Editing a nanobody against an archaeal YhbY family protein

The target is an RNA-binding protein of the YhbY family from Archaea, possibly a single domain of it. The binder is a nanobody of 120 residues. All the structures here are computed, and so is every verdict on binding; nothing has been measured.

Target sequence: MVDKTTRKEIITSLGPETPSVIIGRNGLTQAVVDEIASQLKKKGAIKISLHPSIEHRDSFVETLCKSTDAELVDLRGRKAILYRKR

Starting nanobody: QVQLVESGGGLVQAGGSLRLSCAASGSDNLIPIMGWYRQAPGKQREVVATSVYRGKTDYADSVKGRFTISRDNDKNTVDLQMNNLKPEDTADYYCRAEVFTPSGEPLDYWGQGTQVTVSS

Backbone model:
Amino acid sequence: MVDKTTRKEIITSLGPETPSVIIGRNGLTQAVVDEIASQLKKKGAIKISLHPSIEHRDSFVETLCKSTDAELVDLRGRKAILYRKR
Amino acid sequence: QVQLVESGGGLVQAGGSLRLSCAASGSDNLIPIMGWYRQAPGKQREVVATSVYRGKTDYADSVKGRFTISRDNDKNTVDLQMNNLKPEDTADYYCRAEVFTPSGEPLDYWGQGTQVTVSS
Repeated sequence: MVDKTTRKEIITSLGPETPSVIIGRNGLTQAVVDEIASQLKKKGAIKISLHPSIEHRDSFVETLCKSTDAELVDLRGRKAILYRKR
Repeated sequence: QVQLVESGGGLVQAGGSLRLSCAASGSDNLIPIMGWYRQAPGKQREVVATSVYRGKTDYADSVKGRFTISRDNDKNTVDLQMNNLKPEDTADYYCRAEVFTPSGEPLDYWGQGTQVTVSS
């Protein structure tokens, strides 16, 4: 579990940034999961965006986090910030 | 549309082993969650083991250390290796797959089941 201070720092740092990965209209593909996992391993935290057609986010994002060994730090509108402790 | 076909069930003596296999077909998309459930007569269906694509596996407390779930993403198969079987493991075993629609909605698919009977 990421602590409250670290969570706040990540949100402050990545909040204004352009997403590094865009999940397209095909949803949760193997390619997009593998890319997110790779970037998290390298960067520790990333910002992603969800295509507007992705309207059912809760289970989708939860499973994405499990598949990428990540914690959801922030989810606002169509932007999510994921964190992998390293 | 995902179709799931289980195999590997049968009759085995207590202390024995069986390997269940589940093959998924009919999905163009990633199947992020696959797992095994079981239902003994007169009881509710319960989770046995789950496997998440690239993620961790989870097991029911009653099978930890005896059962191992493994996944082959190239074949879209999930197997359950069951060792040191006990009479209380007797049940119908069901494969489950959860996928997401392009809009992110979860959909569950179930196999027809394979019977495991453990005799004392």

Residues are numbered sequentially along each chain, not by an antibody scheme. The starting design sits across two helical stretches of the target and the loops beside them. In CDR1, L30 lies against target T29, P32 against target L28 and T63, and I33 against target T63. In CDR2, V52 rests on target K66 and S67. Y53 covers target Q30, V33 and D34, hydrogen bonding to Q30 and D34, with a backbone hydrogen bond involving target S67. R54 forms a salt bridge with target D34 and touches A37.

In CDR3, F100 contacts target L28, S59, F60 and T63, while S103 pairs its backbone with that of target E55 and H56. E105 leans on target H56, and P106 on target S59.

Each step edits the reference, meaning the best design so far, and is compared with it. All edits are to the nanobody.

Step 1. What happens with L30→K, Y53→F and F100→L, one edit in each CDR?

Prediction: The variant ranks lower, and the reference stays. No reliable pose emerges, so the new contacts are unknown. Phenylalanine lacks the hydroxyl that tyrosine can offer target Q30 and D34, and lysine puts a charge beside target T29. Either might matter.

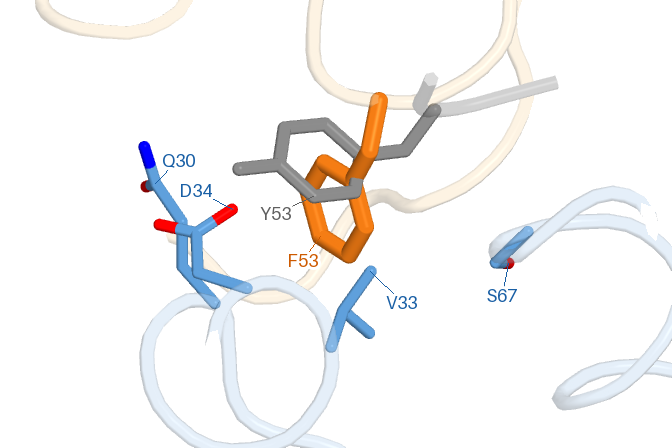
Y53→F near target Q30, V33, D34 and S67, with the old side chain gray, the new one orange and target residues blue. Each close-up shows one of several predicted models, with close polar atoms joined by dashes; a bond that most other predictions lack is treated as absent in the text.

Step 2. What does F100→L do by itself?

Prediction: It is expected to help, and this design becomes the reference. Leucine keeps target L28, F60 and T63 but releases S59, which now makes a backbone hydrogen bond with binder G104. Binder L30 gains target L28 and V33, while the I33 contact with target T63 and the Y53 bond to target S67 disappear. A smaller hydrophobic side chain may let the loops settle better. The setback in step 1 therefore seems to involve its other edits.

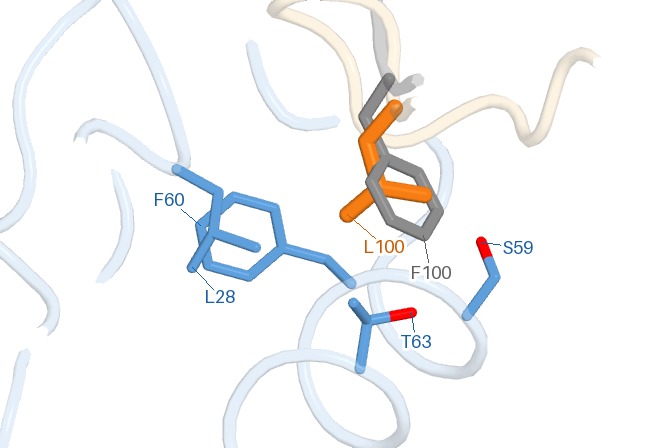
F100→L among target L28, S59, F60 and T63.

Step 3. How does P32→T in CDR1 fare?

Prediction: This edit is computed to be unfavorable and is dropped. Threonine keeps target T63 but loses L28. Binder L30 also lets go of target L28 and V33, and P106 of target S59, although P102 gains target N26. In this setting, the rigid proline may help hold L30 in place.

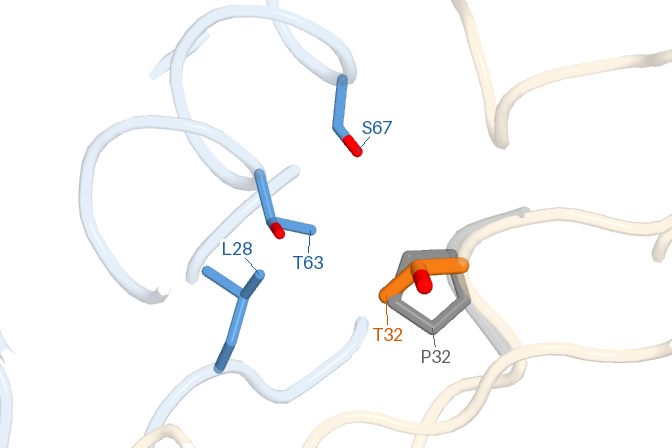
P32→T beside target L28, T63 and S67.

Step 4. What follows from Y53→N, P102→M and G104→I?

Prediction: The design ranks far lower and cannot be placed with confidence. Asparagine removes the ring lying over target V33. P102 only grazes target R25, N26, G27 and I54, but it and G104 may shape the CDR3 turn, which bulkier replacements could distort.

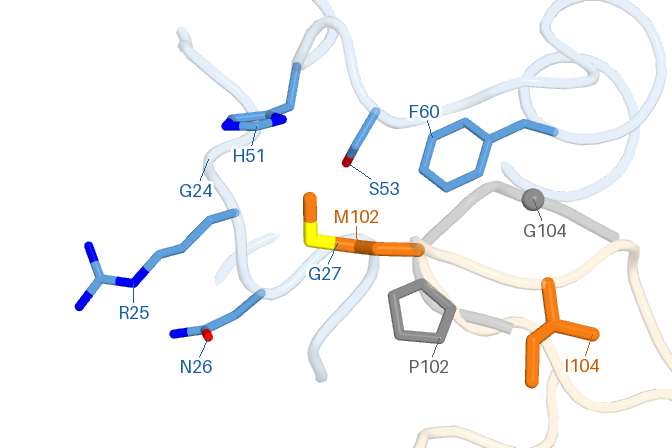
P102→M and G104→I near target R25, N26, G27, S53 and F60.

Step 5. What about P32→L with E105→R?

Prediction: A much weaker binder is expected, and its pose is uncertain. Leucine replaces a compact ring against target L28 and T63, while arginine reverses the charge next to target H56. This pair alone cannot show which edit matters.

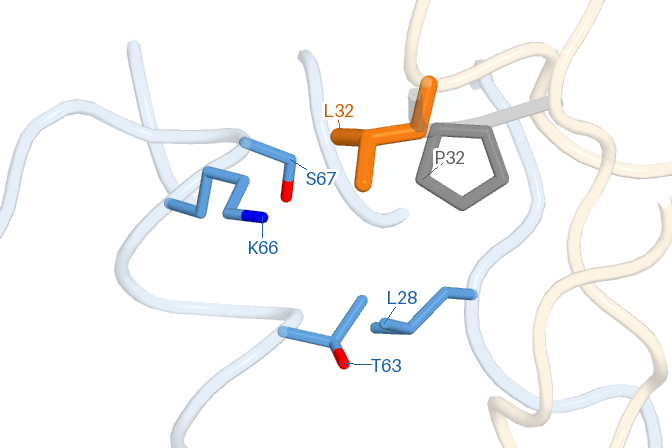
P32→L near target L28, T63, K66 and S67.

Step 6. How do Y53→N and G104→N compare with the reference?

Prediction: They are expected to hurt badly, and no dependable complex is found. Asparagine can hydrogen bond, but it is probably too short to span target Q30, V33 and D34 as tyrosine does. At 104, it adds a side chain where the backbone approaches target S59.

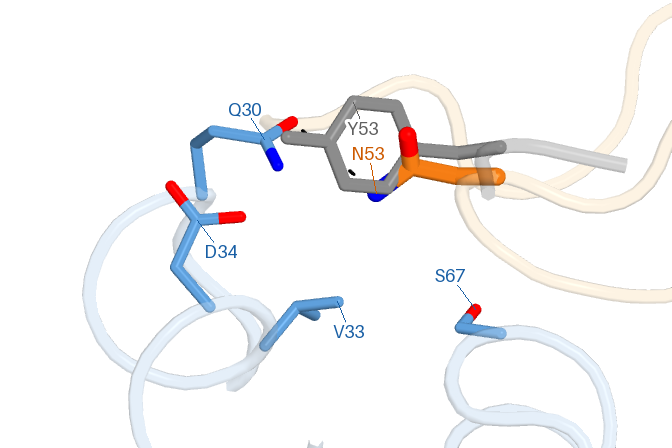
Y53→N near target Q30, V33, D34 and S67.

Step 7. What comes of G55→K, L100→V and G104→N?

Prediction: The set is computed to be strongly unfavorable, with no trustworthy pose. Lysine brings positive charge near target K66, which glycine scarcely reaches. Valine has less reach than leucine toward target L28 and F60, and G104 is again replaced. Any of these could contribute.

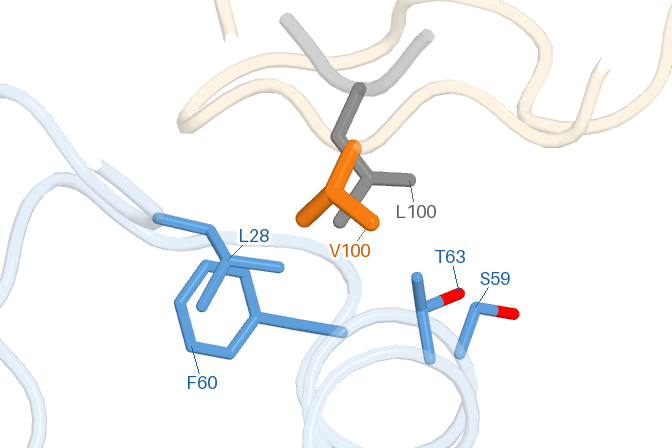
L100→V near target L28, S59, F60 and T63.

Step 8. What is the effect of leucine at two sites, P32→L and R54→L?

Prediction: The variant ranks far lower. L54 cannot form the salt bridge to target D34 and only brushes that helix. L32 trades target L28 and T63 for S67. Binder L100 also loses target F60, and L30 loses target T29. The missing charge pair and a displaced CDR1 are both plausible causes.

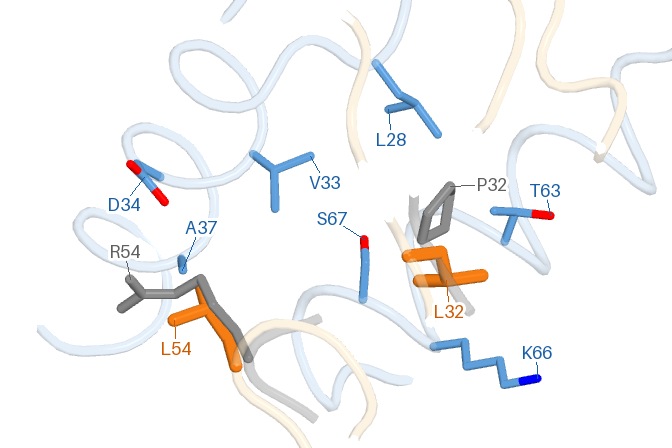
R54→L and P32→L with target L28, D34, A37, T63 and S67.

Step 9. How does the design respond to L30→H, Y53→E and L100→I?

Prediction: It is expected to be a far weaker binder. The pose shifts. H30 hydrogen bonds to target S67 and the L28 backbone but leaves T29, Q30 and V33. E53 bonds to target Q30 and S67 and abandons V33 and D34, whose negative charge may repel it. I100 touches target S59 and T63, losing L28 and F60. The new polar bonds apparently do not replace the lost packing.

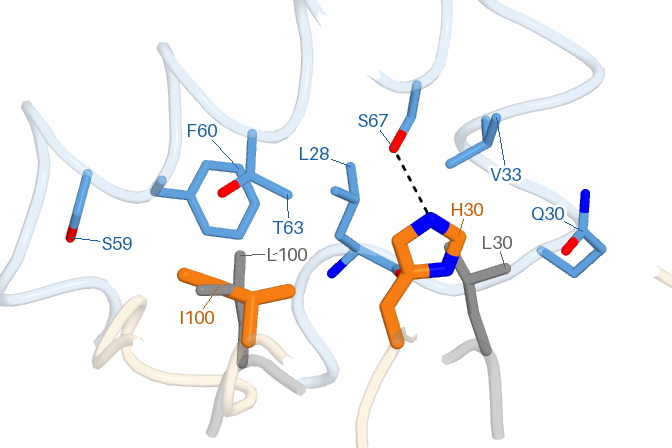
L30→H and L100→I with target L28, V33, F60, T63 and S67.

Step 10. What do L30→A and P32→A do?

Prediction: Together they are expected to hurt considerably. A30 keeps target Q30 and makes a backbone hydrogen bond with target L28, but its packing against L28, T29 and V33 is gone. A32 hardly reaches target T63. Two methyl groups probably leave too much of this surface uncovered.

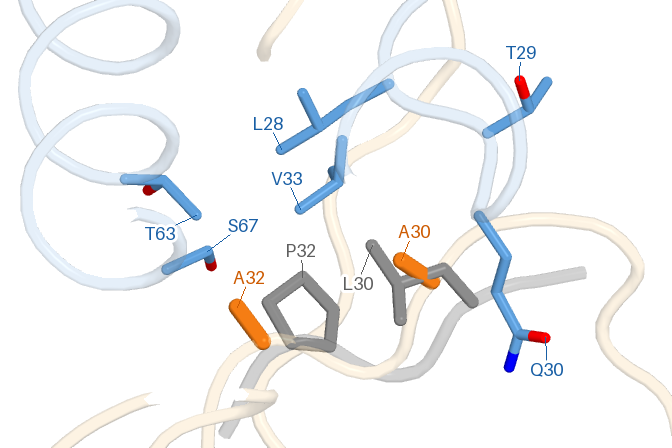
L30→A and P32→A facing target L28, T29, Q30, V33 and T63.

Step 11. Where do R54→K, G55→I and S103→M leave the design?

Prediction: It ranks lower. K54 preserves the salt bridge with target D34 but loses arginine's packing on D34 and A37. I55 reaches target S67, T68 and D69, while binder V52 loses target K66 and S67. M103 retains the backbone bonds to target E55 and H56. Since the contacts change around CDR2, the cost may lie there.

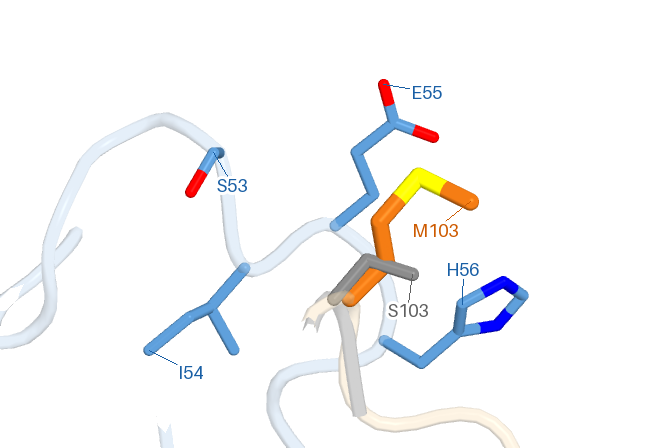
S103→M beside target S53, I54, E55 and H56.

Step 12. What happens with Y53→K, G104→Y and E105→P?

Prediction: The outcome is computed to be very unfavorable, and the placement is unreliable. Lysine could pair with target D34 but offers no flat ring to V33. A large side chain at 104 followed by proline could also disrupt the backbone running past target H56 and S59.

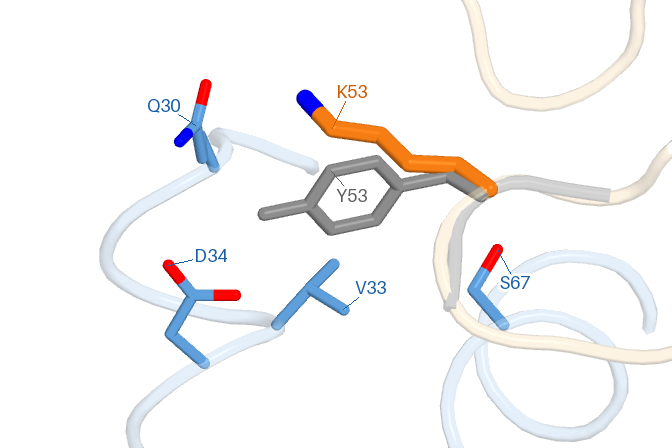
Y53→K, with the variant laid onto the earlier design's pose, near target Q30, V33, D34 and S67.

Step 13. What results from L30→Y, T57→K and E105→R?

Prediction: A stronger binder is expected, and all three edits enter the reference. Y30 keeps target L28, T29, Q30 and V33 and extends to S67, adding a hydrogen bond there. R105 leans on target H56 as glutamate did, and position 57 has no steady contact before or after. Binder Y53 gains target S67 and P102 gains target N26, while P32 and L100 lose target L28 and V52 loses target S67. Tyrosine's broad ring and polar tip offer a plausible explanation, though no edit is isolated.

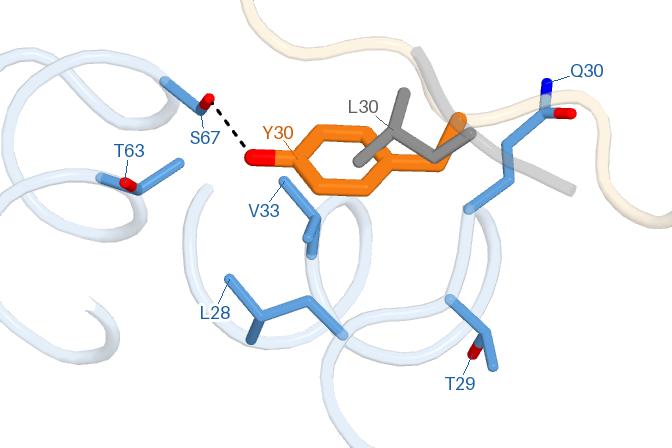
L30→Y among target L28, T29, Q30, V33, T63 and S67.

Step 14. How does the pair Y30→Q and R105→P fare?

Prediction: It ranks far lower, without a credible pose. Glutamine remains polar but gives up the aromatic surface against target L28 and V33. Proline removes the long side chain beside target H56 and may constrain CDR3 awkwardly.

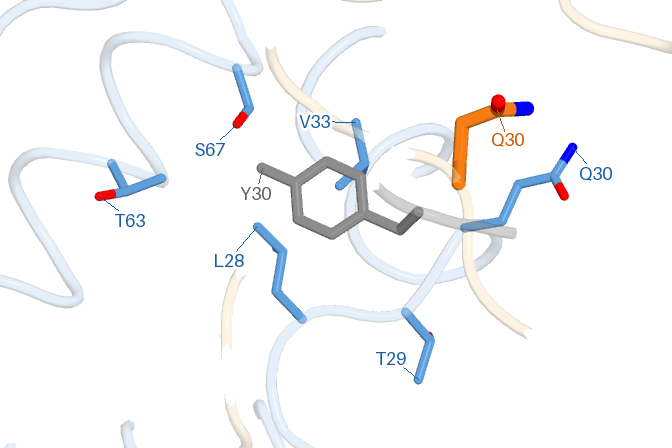
Y30→Q near target L28, T29, Q30, V33, T63 and S67.

Step 15. What about L100→G with G104→D?

Prediction: These edits are expected to hurt greatly, leaving the complex poorly defined. Glycine has no side chain to set against target F60 and T63. Aspartate adds both bulk and charge beside the backbone bond to target S59.

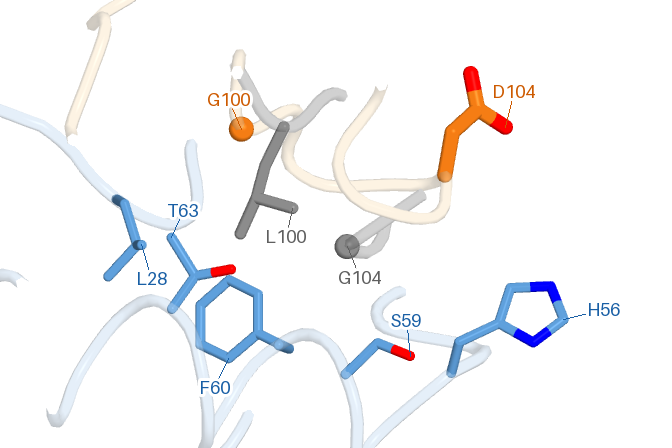
L100→G and G104→D near target L28, H56, S59, F60 and T63.

Step 16. What do R54→Y and S103→L bring?

Prediction: The design is expected to be a much weaker binder. Y54 lies on target V33, D34 and A37 and hydrogen bonds to D34, but the salt bridge is gone, as is the bond from binder Y53 to D34. L103 keeps its backbone pairing and adds packing on target E55, while G104 loses its bond to target S59. The extra packing seems a poor exchange for these polar interactions.

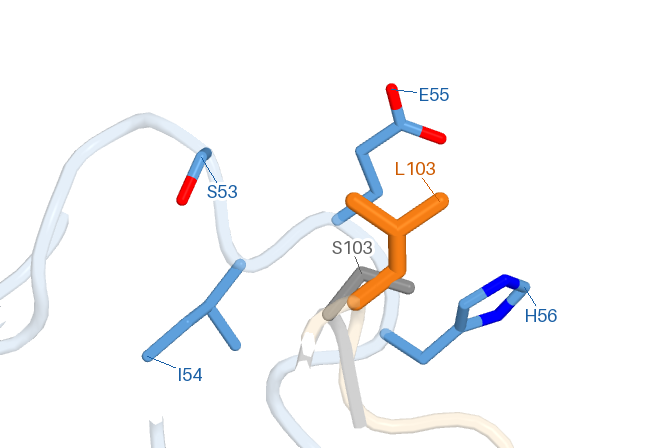
S103→L beside target S53, I54, E55 and H56.

Step 17. How does S103→L behave alongside G104→N?

Prediction: The combination is computed to be highly unfavorable and yields no convincing pose. In step 16, L103 still allowed backbone pairing with target E55 and H56, so suspicion falls on losing G104. Glycine may permit a close turn that other residues resist.

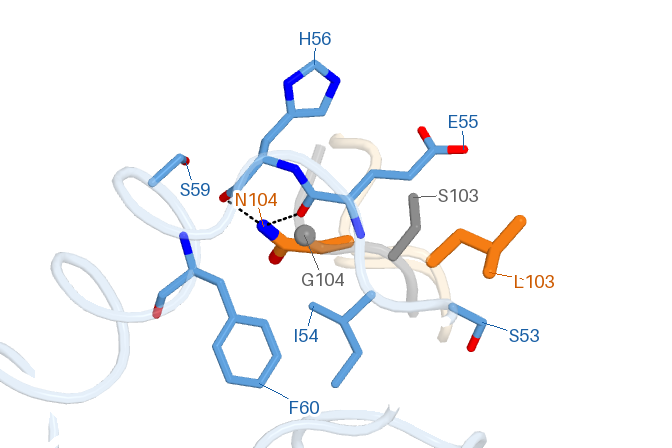
G104→N and S103→L near target E55, H56, S59 and F60.

Step 18. What is the effect of P32→T with I33→E?

Prediction: The variant ranks higher and becomes the reference. T32 touches target T63 as proline did. E33, like isoleucine, only skims target K66, though its negative charge may suit that lysine. Binder Y30 gains target T63, R54 gains target A37, and framework N73 gains a backbone hydrogen bond with target Q30. Y30 and Y53 lose packing on target S67. The contacts do not clearly explain the gain. P32→T was unfavorable in step 3, so its partner edit or the changed surroundings probably matter.

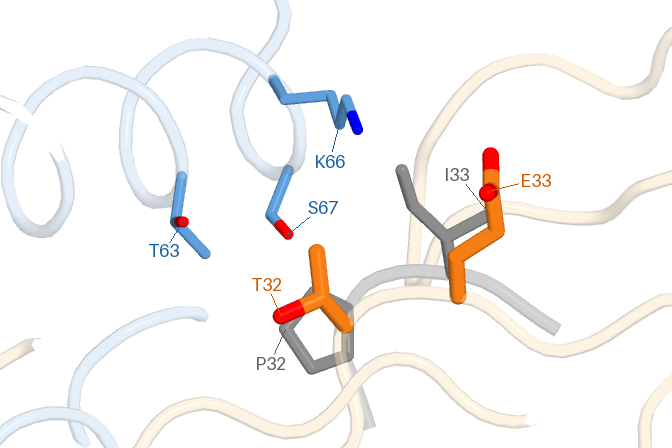
P32→T and I33→E near target T63, K66 and S67.

Step 19. What follows from Y53→D and P102→G?

Prediction: The design ranks far lower, with its pose unresolved, and the reference stays. Aspartate removes the ring over target V33 and brings a like charge toward target D34. Glycine gives up the contact with target N26 and may loosen CDR3.

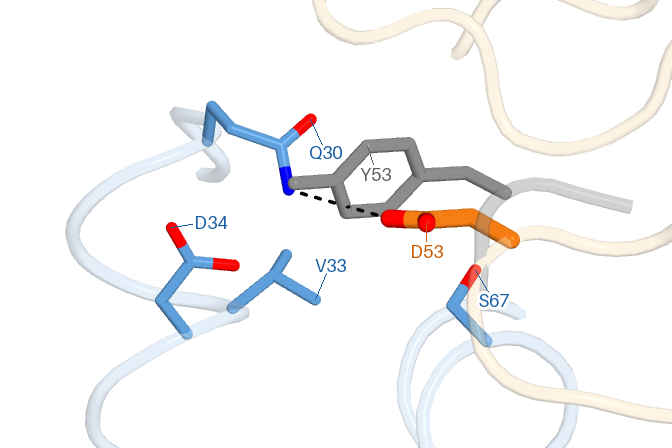
Y53→D near target Q30, V33, D34 and S67.

The best design overall comes from step 18. It carries L30→Y, P32→T, I33→E, T57→K, F100→L and E105→R, ranks far higher than the start, and has a confidently predicted interface.

Final nanobody: QVQLVESGGGLVQAGGSLRLSCAASGSDNYITEMGWYRQAPGKQREVVATSVYRGKKDYADSVKGRFTISRDNDKNTVDLQMNNLKPEDTADYYCRAEVLTPSGRPLDYWGQGTQVTVSS

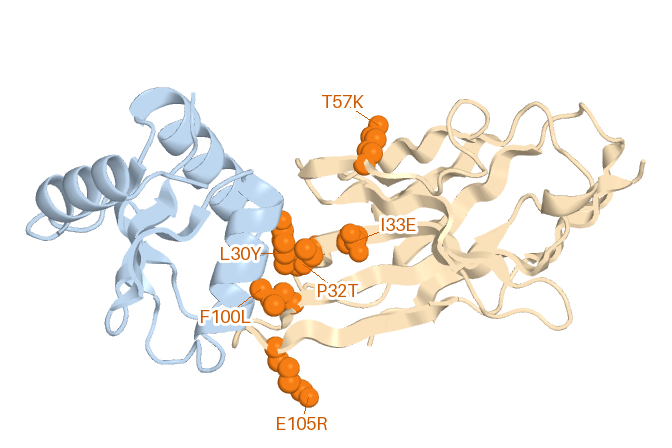
The whole final complex, with the target pale blue, the binder pale orange and side chains that differ from the start as orange spheres.

For this target, the predictions favor hydrophobic packing around target L28, V33 and F60, bordered by polar bonds. At binder position 30 they favor tyrosine, which spans target L28 to V33, touches T63 and hydrogen bonds to S67. At 100 they favor leucine over phenylalanine, the one gain traced to a single edit. Target D34 is best served by binder Y53 and R54, which supply a hydrogen bond and a salt bridge, while target K66 meets binder V52 and forms a salt bridge with E98. Threonine at 32 is favored only in the company of E33 and Y30.

In CDR3, the predictions favor keeping P102 against target N26 and the backbone of S103 and G104 against target E55, H56 and S59. They argue against replacing Y53, R54 or G104, shrinking 30 or 100 to very small residues, placing leucine at 32, or putting proline at 105. Each of those warnings comes from combined edits, so it describes a pattern and does not establish an individual cause.